# Binder page: putative pterin-4-alpha-carbinolamine dehydratase

Target, a putative pterin-4-alpha-carbinolamine dehydratase from Actinomycetota: MADLIDGGRLAAWTAGRAWAQREGGLEREWTFPDFAAALEFVNAVGGLAEAQGHHPDIHLHDWNRVGLRLRTHSAGGITDHDLELAERVDELQDRPDGAG

Starting antibody Fv, with H: for the heavy chain and L: for the light, each numbered sequentially: VH: QVQLVESGGGVVQPGRSLRLSCAASGFTFRNYNMHWIRQSPGKGLEWVAIIMDVGAFKYYADSVKGRFTISRDNSKNTLYLQMNSLRAEDTAVYYCAKAGQDGYINTLVMDVWGQGTTVTVSS VL: DIQMTQSPSTLSTSVGDRVTITCRASQSISNELAWYQQKPGKAPKLLIYKASSLQSGVPSRFSGSGSGTEFTLTISSLQPDDFATYYCQQYYDGFTFGQGTKLEIK

Folding the sequences together gives this model.
Amino acid sequence: MADLIDGGRLAAWTAGRAWAQREGGLEREWTFPDFAAALEFVNAVGGLAEAQGHHPDIHLHDWNRVGLRLRTHSAGGITDHDLELAERVDELQDRPDGAG
Amino acid sequence: QVQLVESGGGVVQPGRSLRLSCAASGFTFRNYNMHWIRQSPGKGLEWVAIIMDVGAFKYYADSVKGRFTISRDNSKNTLYLQMNSLRAEDTAVYYCAKAGQDGYINTLVMDVWGQGTTVTVSS
Amino acid sequence: DIQMTQSPSTLSTSVGDRVTITCRASQSISNELAWYQQKPGKAPKLLIYKASSLQSGVPSRFSGSGSGTEFTLTISSLQPDDFATYYCQQYYDGFTFGQGTKLEIK
């Protein structure tokens, strides 16, 4: 069972990142060109969550917006599992497969 | 201050290829959506492509699908446009642009533009 | 595709005048509308986003209004630096620019 992240460490981690702390979780929001694009992103995040065994709340709303909320329910807050998933979502920006 | 500098434009024959680059500085490049837009005397401003801050996600105007590929290298703070099978109607000034943010939410609006690079496709 | 139509195509006006430029979308785009200014040989510059939000560093004489299908850009008292071409652009579903409105000195 992962432990809650120290508040100072969590503040340092979120500095300079697009993830924000809200009500005991990490949150980030994206706007996509259309609904199909938003749904494609939802499916990609779903794949990461299944591979890691750690699942975010995923909110596709307002046609083309996707919000993610990460927390560890068994710990009652944010753990290293949440940071790891957030970093993997961020890594979608830097796909290593060379296809572009 | 945010700066975007395009390069790689030139004169090429129809059917040939060209690769544009856009060097970015003054912001955390990986956190922003990036666009290519072109402008021609006859057609005005025309959006070409976007690459999301999640760089696997790319979208194109119908006029360039299958011929152009947008990509980014976040380690070099550089945006690219690979243009294959060029046509006369691709002649334009090509701009890269940074998308904006509203609070912590990335938007799609083009808040800073580069100065452009000229692509001329003619026989 | 969502078509964006600007009017007028050209507007002759004088320093100090109040200027209004209109942009019409072929379908509702909510408030996902931006206005850009472009001077000859330069890249466009963002003025307004979300129909009415003023971009940082843009003079307060510029304002935007509208939602749905009809939008306006207003310059309350025209300055010499404001003679340029103005474009609207929707970003609700894809990305489409208007054809431009050239603002000329009378």
């Amino acid at each position: 069972m992962a432990d809650l992240i120290d508040g100072g460490r969590l503040a340092a981690w979120t500095a300079g990142r697009a993830w924000a702390q809200r009500e005991g979780g990490l949150e980030r929001e994206w706007t996509f060109p259309d609904f199909a694009a938003a749904l494609e992103f939802v499916n990609a995040v779903g794949g990461l969550a299944e591979a890691q065994g750690h699942h975010p709340d995923i909110h596709l709303h307002d046609w083309n917006r996707v919000g993610l909320r990460l927390r560890t329910h068994s710990a009652g807050g944010i753990t290293d599992h949440d940071l790891e998933l957030a970093e993997r979502v961020d890594e979608l920006q830097d796909r290593p497969d060379g296809a572009g | 201050q945010v700066q975007l500098v395009e390069s790689g434009g030139g004169v090429v024959q129809p059917g040939r290829s060209l690769r544009l680059s856009c060097a970015a500085s003054g912001f955390t490049f990986r956190n922003y959506n990036m666009h290519w837009i072109r402008q021609s005397p006859g057609k005005g401003l025309e959006w070409v492509a976007i690459i999301m801050d999640v760089g696997a996600f790319k979208y194109y105007a119908d006029s360039v699908k299958g011929r152009f590929t947008i990509s980014r290298d976040n380690s070099k703070n550089t945006l690219y446009l690979q243009m294959n099978s060029l046509r006369a109607e691709d002649t334009a000034v090509y701009y890269c642009a940074k998308a904006g943010q509203d609070g912590y939410i990335n938007t799609l609006v083009m808040d800073v533009w580069g100065q452009g690079t000229t692509v001329t496709v003619s026989s | 595709d969502i078509q964006m139509t600007q009017s007028p195509s050209t507007l002759s006006t004088s320093v100090g005048d109040r200027v209004t430029i209109t942009c019409r979308a072929s379908q509702s785009i909510s408030n996902e509308l931006a206005w850009y200014q472009q001077k000859p040989g330069k890249a466009p510059k963002l003025l307004i986003y979300k129909a009415s939000s003023l971009q940082s560093g843009v003079p307060s004489r510029f304002s935007g209004s509208g939602s749905g299908t009809e939008f306006t850009l207003t310059i309350s008292s025209l300055q010499p630096d404001d003679f340029a071409t103005y474009y609207c652009q929707q970003y609700y579903d894809g990305f489409t620019f208007g054809q431009g409105t050239k603002l000329e000195i009378k």

All structures and binding outcomes here are a structure prediction model's presumably reasonable guesses; nothing was measured.

## H:M52V

Checked H:M52V in silico; it looked like a binder downgrade. H:M52 sits in CDR-H2, where its long, flexible side chain rested against target F32. The model could not place H:V52 with confidence, so no replacement contact can be named. Valine is shorter, which may have left F32 less well covered. The starting design remained the running best.

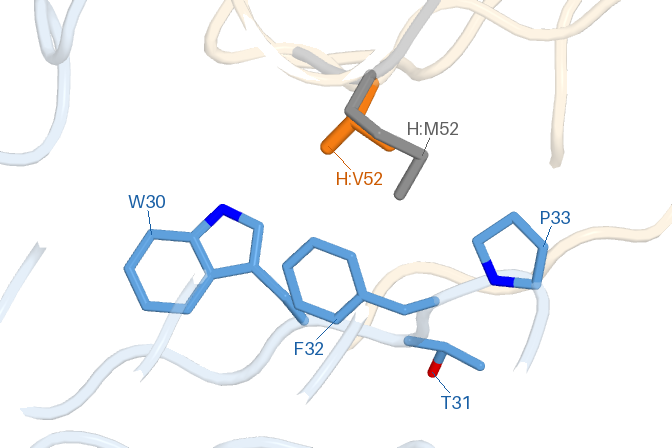
H:M52V in close-up, with the old side chain gray, the new one orange and target residues W30, T31, F32 and P33 blue. Dashes in these pictures mark polar contacts in a single prediction; the text counts only contacts that most of the models share.

## H:G103W with L:D93N

Predicted binding affinity following H:G103W and L:D93N turned out higher. In CDR-H3, H:G103 had made no lasting contact with the target, while H:W103 lay against A20 and R22. Its neighbor H:Y104 also gained contacts with A20, E27 and R28. In CDR-L3, L:D93 had touched W63 but put its negative charge near that of D34; L:N93 kept the W63 contact without the charge. Added aromatic surface and reduced repulsion could both have helped, but the edits came together, so neither gets the credit. Both were carried forward.

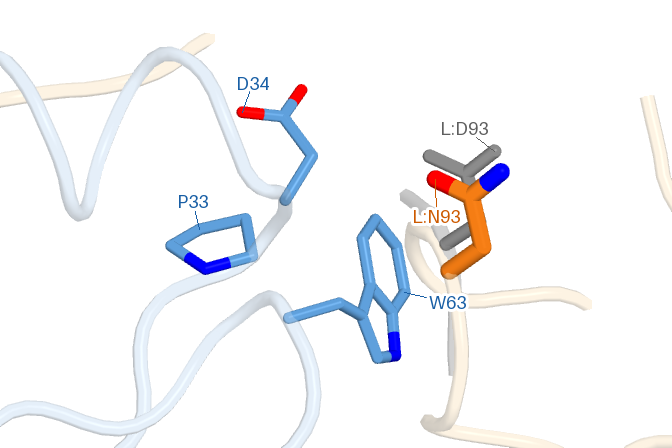
L:D93N in close-up, near target residues P33, D34 and W63.

## H:I50V

With H:I50V, the binder may well bind the target less avidly, according to the model. H:I50, at the start of CDR-H2, only grazed P33, and H:V50 had no reliable placement. The edit removed a little hydrophobic bulk, but so slight an original contact does not really explain the result. The running best was kept.

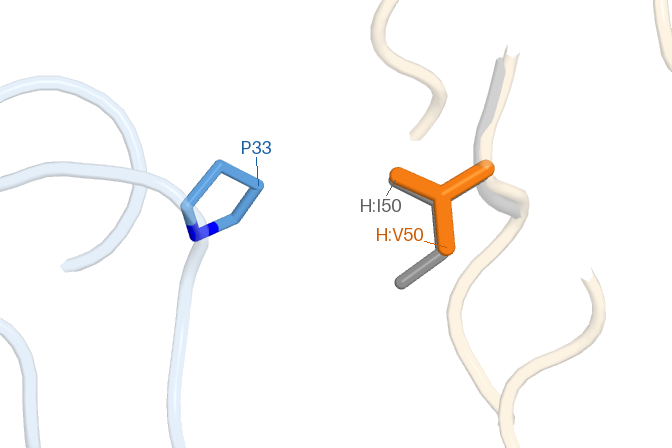
H:I50V in close-up, near target residue P33.

## H:W103D

As far as predicted binding to the target goes, H:W103D was detrimental. H:W103 had covered A20 and R22 from CDR-H3; H:D103 made no stable contact with either. The loss spread to H:Y104, which gave up its contacts with A20, R22 and E27. A likely reason is that aspartate, small and charged, could not replace the broad aromatic surface of tryptophan, even with the positively charged R22 in the area. The running best kept H:W103.

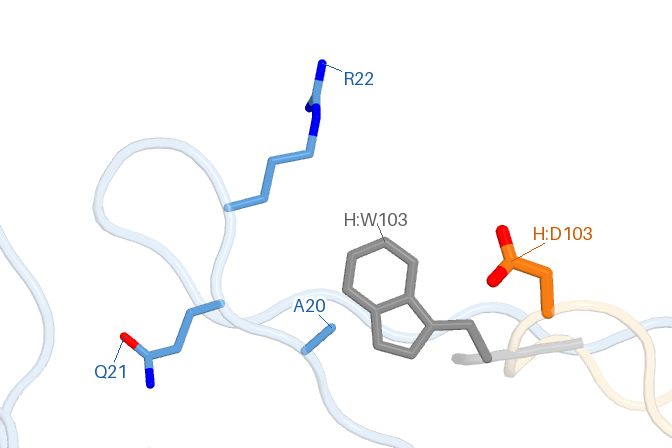
H:W103D in close-up, near target residues A20, Q21 and R22.

## H:T107D

Engagement of the target by the H:T107D mutant intensified in the prediction. The edited position offers little explanation: in CDR-H3, both H:T107 and H:D107 made only marginal contact with T31. The visible changes were in CDR-H2. H:V54 exchanged its contact with L92 for one with D90, while H:A56 gained a backbone-to-backbone hydrogen bond with Q93 and a contact with D94. Whether the new aspartate caused those shifts is unclear. H:D107 joined the running best.

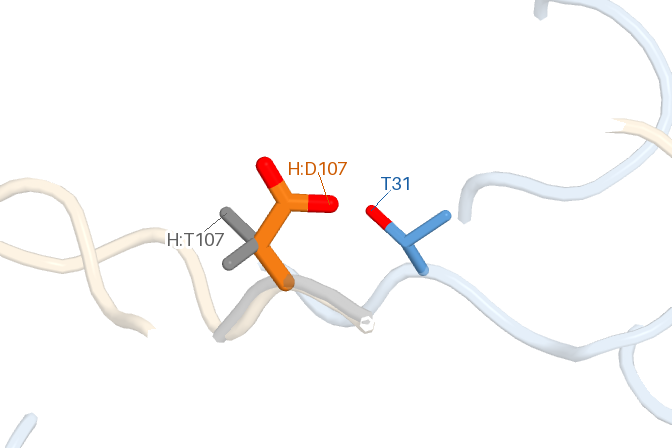
H:T107D in close-up, near target residue T31.

## H:D53Y with L:Y92W

Predicted binding with H:D53Y and L:Y92W worsened by a wide margin. In CDR-H2, H:D53 had formed a salt bridge with R28 and a hydrogen bond to W30. In CDR-L3, L:Y92 had rested on W63. Neither replacement was confidently placed. Tyrosine lacks the negative charge that H:D53 offered R28, which may be part of the loss, but the two edits cannot be separated here. Neither was kept.

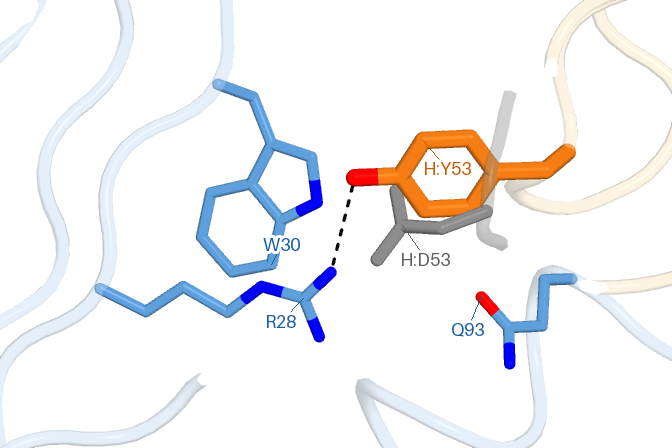
H:D53Y in close-up, near target residues R28, W30 and Q93.

## H:N106S

Checked H:N106S in silico; it looked like a binder upgrade. This CDR-H3 residue runs alongside the target strand containing E29 and T31. H:N106 had used its backbone to hydrogen-bond with both residues and had also touched W30. H:S106 kept backbone hydrogen bonding to E29 and T31, and its side chain added hydrogen bonds to the backbone of both, at the cost of the W30 contact. Nearby, H:Y104 gained a hydrogen bond to R22, while H:F57 lost its contact with R95. Serine's small, polar side chain may simply suit this backbone-rich spot. H:S106 was carried forward.

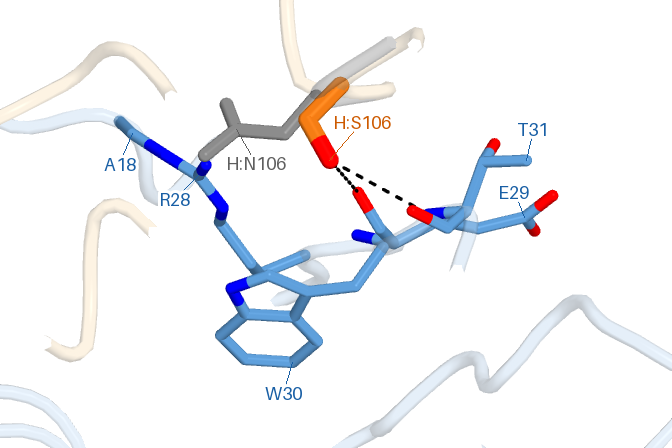
H:N106S in close-up, near target residues A18, R28, E29, W30 and T31.

## H:Y59R

Predicted binding affinity following H:Y59R turned out lower, despite new salt bridges. H:Y59, in CDR-H2, had lain against P33 and A37 and hydrogen-bonded to E40. H:R59 still touched P33 and A37, and paired its positive charge with D34 and E40. Elsewhere, H:V54 picked up W30 and H:F57 lost A44. The added charge pairs evidently did not make up for something in the model; losing tyrosine's aromatic ring is one possibility. The running best kept H:Y59.

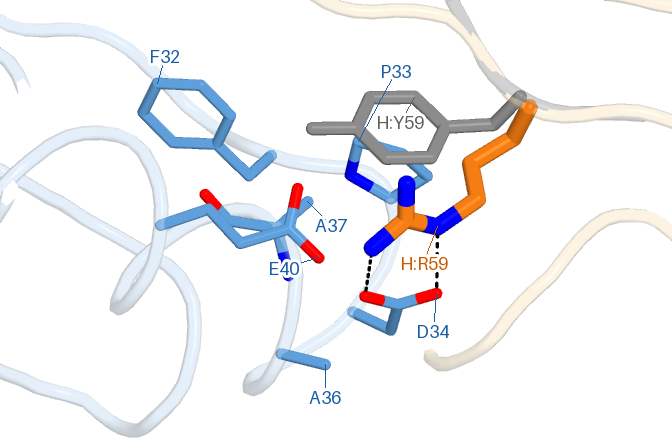
H:Y59R in close-up, near target residues F32, P33, D34, A36, A37 and E40.

## H:L108F

With H:L108F, the binder may well bind the target far less avidly, the model suggested. H:L108, in CDR-H3, had made hydrophobic contact with T31 and F32. Phenylalanine is also hydrophobic, yet the model found no dependable position for it. The larger, more rigid ring may not have fitted where leucine did. The running best was unchanged.

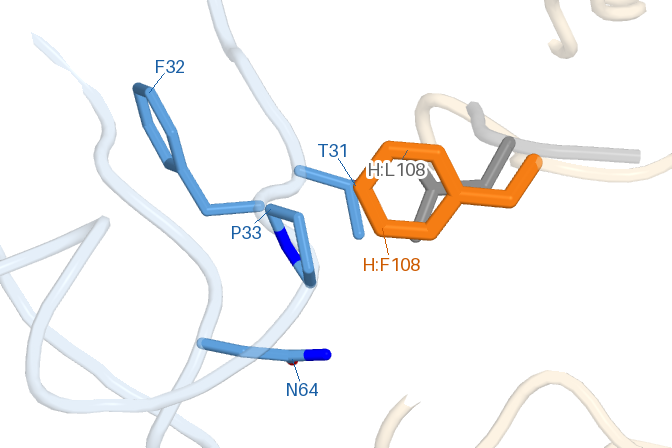
H:L108F in close-up, near target residues T31, F32, P33 and N64.

## H:A56G

As far as predicted binding to the target goes, H:A56G was detrimental. H:A56, in CDR-H2, had paired its backbone with L92 and Q93 and touched both residues. H:G56 retained only the backbone hydrogen bond with L92. New contacts from H:V54 and H:S106 to W30 did not offset the change. Glycine has no side chain to press against the target, which plausibly accounts for some of the loss. H:A56 stayed in the running best.

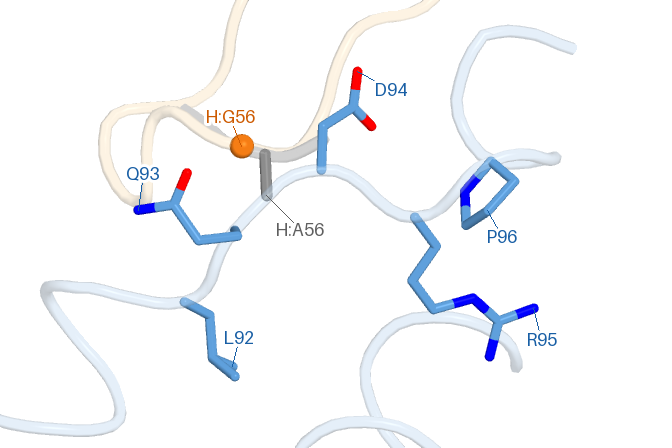
H:A56G in close-up, near target residues L92, Q93, D94, R95 and P96.

## H:Y59W

Engagement of the target by the H:Y59W mutant waned in the prediction. H:W59 kept the contacts with P33 and A37 and added F32, but lost the hydrogen bond that H:Y59 had made to E40. H:M52 and H:V54 both gained W30, and H:V54 also gained L92. So more hydrophobic contact did not bring a better prediction. Tyrosine supplies an aromatic ring and a polar group together; arginine had lacked the ring, and tryptophan lost the polar contact. H:Y59 was retained again.

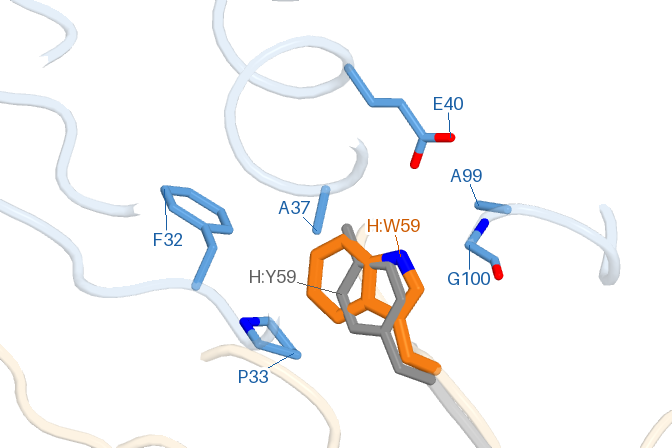
H:Y59W in close-up, near target residues F32, P33, A37, E40, A99 and G100.

## H:Y104M with L:N93Y

Predicted binding with H:Y104M and L:N93Y worsened greatly. H:Y104, in CDR-H3, had touched A20, R22, E27 and R28, hydrogen-bonded to R22 and paired its backbone with E29. H:M104 kept A20, E27 and the backbone pairing, but lost R22 and R28. On the light chain, L:Y93 held the W63 contact and added D34. Methionine cannot offer tyrosine's aromatic ring or hydroxyl, a plausible reason for part of the loss, though the pair does not show how much came from either edit. Both were dropped.

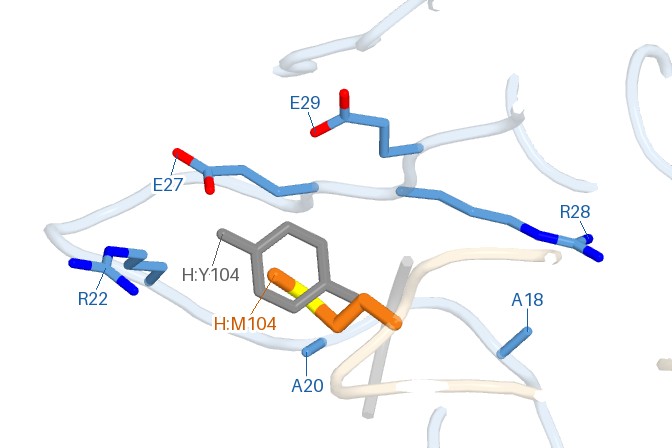
H:Y104M in close-up, near target residues A18, A20, R22, E27, R28 and E29.

## H:D53T

Checked H:D53T in silico; it looked like a binder downgrade. H:T53 still hydrogen-bonded to R28 and W30, but the salt bridge with R28 was gone, as was a backbone hydrogen bond to Q93. H:V54 gained contacts with W30 and L92, and H:S106 gained a hydrogen bond to R28. With no other edit in this mutant, the result points to position 53 itself: threonine can be polar there, but it cannot supply the negative charge facing R28. H:D53 was kept.

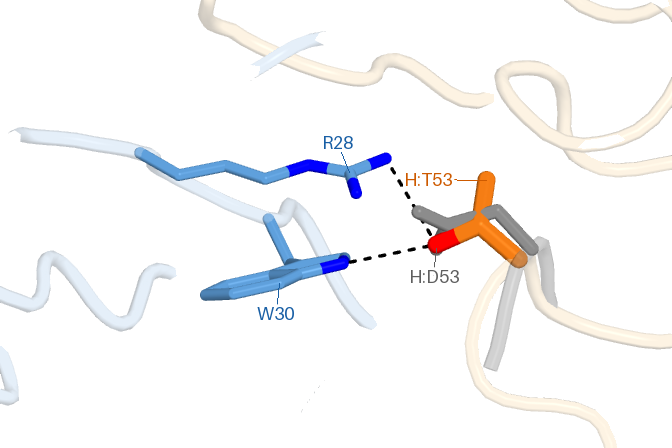
H:D53T in close-up, near target residues R28 and W30.

## H:Y104N

Predicted binding affinity following H:Y104N turned out lower. H:N104 kept contacts with A20 and R28 and the backbone pairing with E29, and its side chain gained a hydrogen bond to the backbone of E27. It lost R22, however, and neighboring H:W103 lost both A20 and R22. Asparagine is polar but small and not aromatic, so it probably covered this patch less well. The running best kept H:Y104.

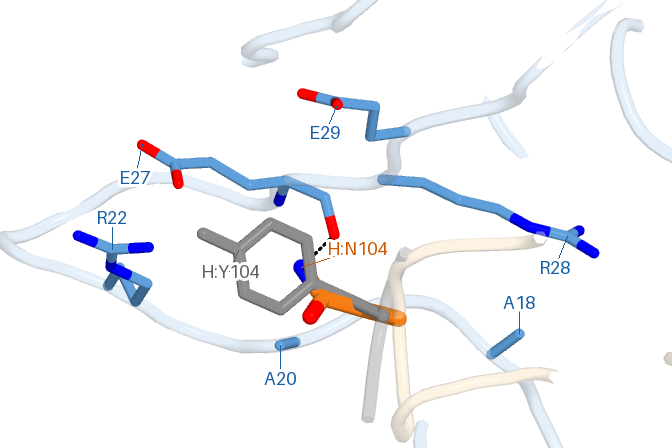
H:Y104N in close-up, near target residues A18, A20, R22, E27, R28 and E29.

## H:M52W

With H:M52W, the binder may well bind the target much less avidly, by the model's estimate. H:M52 had rested on F32, but no trustworthy position emerged for H:W52. Tryptophan is bulkier and more rigid than methionine, and may have been too large here. The smaller valine had also fallen short, so simply changing size in either direction did not help. H:M52 remained.

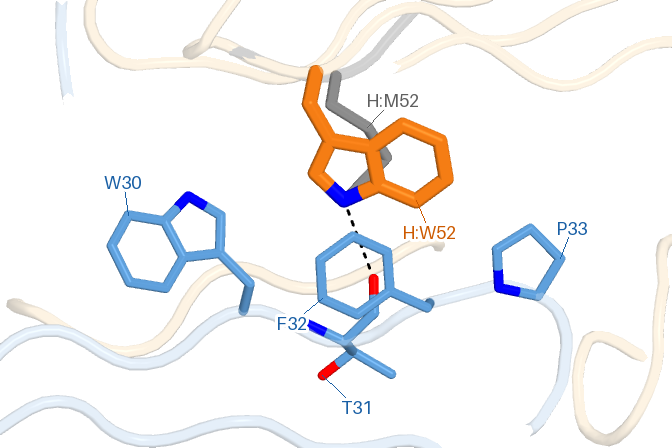
H:M52W in close-up, near target residues W30, T31, F32 and P33.

## H:Y104T

As far as predicted binding to the target goes, H:Y104T was strongly detrimental. H:T104 held none of the stable contacts H:Y104 had made, including the backbone pairing with E29, and H:W103 lost R22. New contacts appeared in CDR-H2, from H:V54 to W30 and L92 and from H:K58 to D94, without rescuing the prediction. Threonine is probably too small to replace tyrosine's broad, polar-tipped ring. The edit was not carried forward.

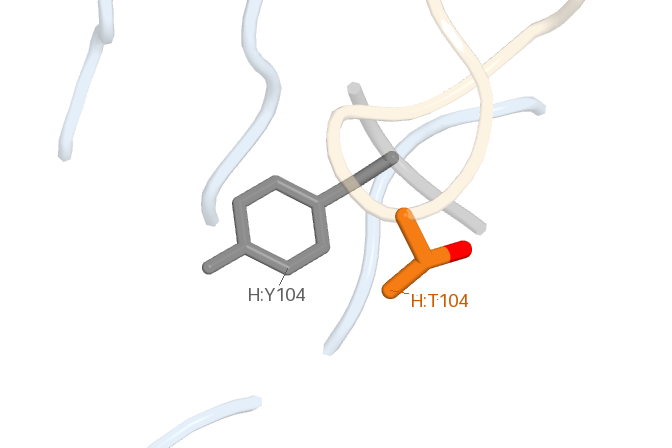
H:Y104T in close-up, with the old binder laid onto the new pose and no target residue near enough to be drawn.

## H:I105V with L:F95L

Engagement of the target by the mutant carrying H:I105V and L:F95L waned sharply in the prediction. H:I105, in CDR-H3, had touched E29, and L:F95, in CDR-L3, had touched P33; neither replacement held a stable contact. H:Y104 also lost A20 and R22, while H:M52 gained W30. Both edits trimmed hydrophobic bulk, which may have weakened the fit, but their separate effects are unknown. Neither was kept.

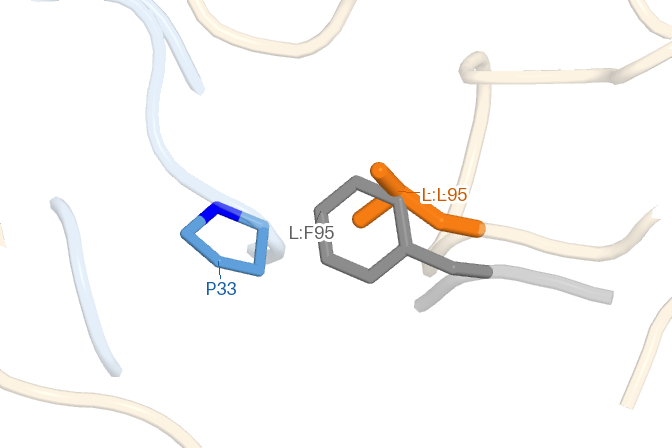
L:F95L in close-up, near target residue P33.

## Final design

The overall best design carries H:G103W, H:N106S, H:T107D and L:D93N. It was predicted to bind far better than the starting Fv, with moderate confidence in the modelled interface.

Final Fv sequence: VH: QVQLVESGGGVVQPGRSLRLSCAASGFTFRNYNMHWIRQSPGKGLEWVAIIMDVGAFKYYADSVKGRFTISRDNSKNTLYLQMNSLRAEDTAVYYCAKAGQDWYISDLVMDVWGQGTTVTVSS VL: DIQMTQSPSTLSTSVGDRVTITCRASQSISNELAWYQQKPGKAPKLLIYKASSLQSGVPSRFSGSGSGTEFTLTISSLQPDDFATYYCQQYYNGFTFGQGTKLEIK

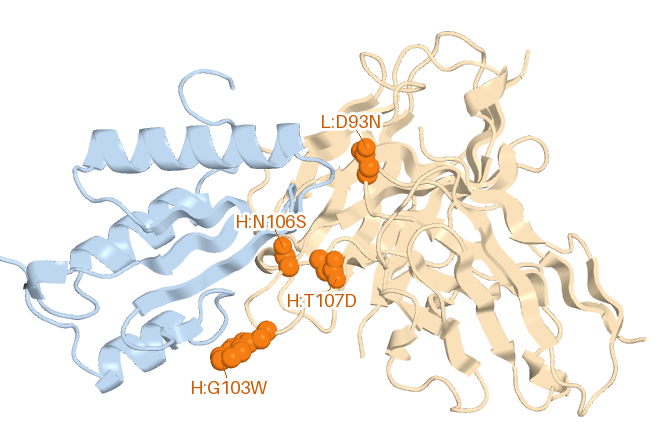
The whole final complex, with the target pale blue, the binder pale orange and the side chains that differ from the start shown as orange spheres.

## What this target wants from a binder

The predictions favor a heavy-chain-led interface. At H:103 and H:104, they favor aromatic residues over A20, R22, E27 and R28: aspartate did worse than tryptophan at H:103, and asparagine and threonine did worse than tyrosine at H:104. Methionine at H:104 also fared badly, but alongside a light-chain edit.

H:53 calls for a negative charge facing R28; threonine's hydrogen bonds were not enough. H:59 favors tyrosine, which combines a ring against P33 and A37 with a hydrogen bond to E40. At H:106, a small polar serine suits the exposed backbone of E29 and T31.

H:52 and H:108 favor medium-sized, flexible hydrophobic residues near F32. Valine and tryptophan both lost at H:52, as did phenylalanine at H:108. H:56 favors alanine over glycine. Aspartate at H:107 was favored, though its contacts do not say why.

On the light chain, L:93 can touch W63 without placing a negative charge beside D34, but the benefit of asparagine was never isolated. Keeping L:Y92 against W63 and L:F95 against P33 is sensible, with the same caution, since their replacements were tried only in pairs.

Avoid trading these contacts for new ones elsewhere: several weaker mutants gained contact between H:V54 and W30, yet still ranked below the running best.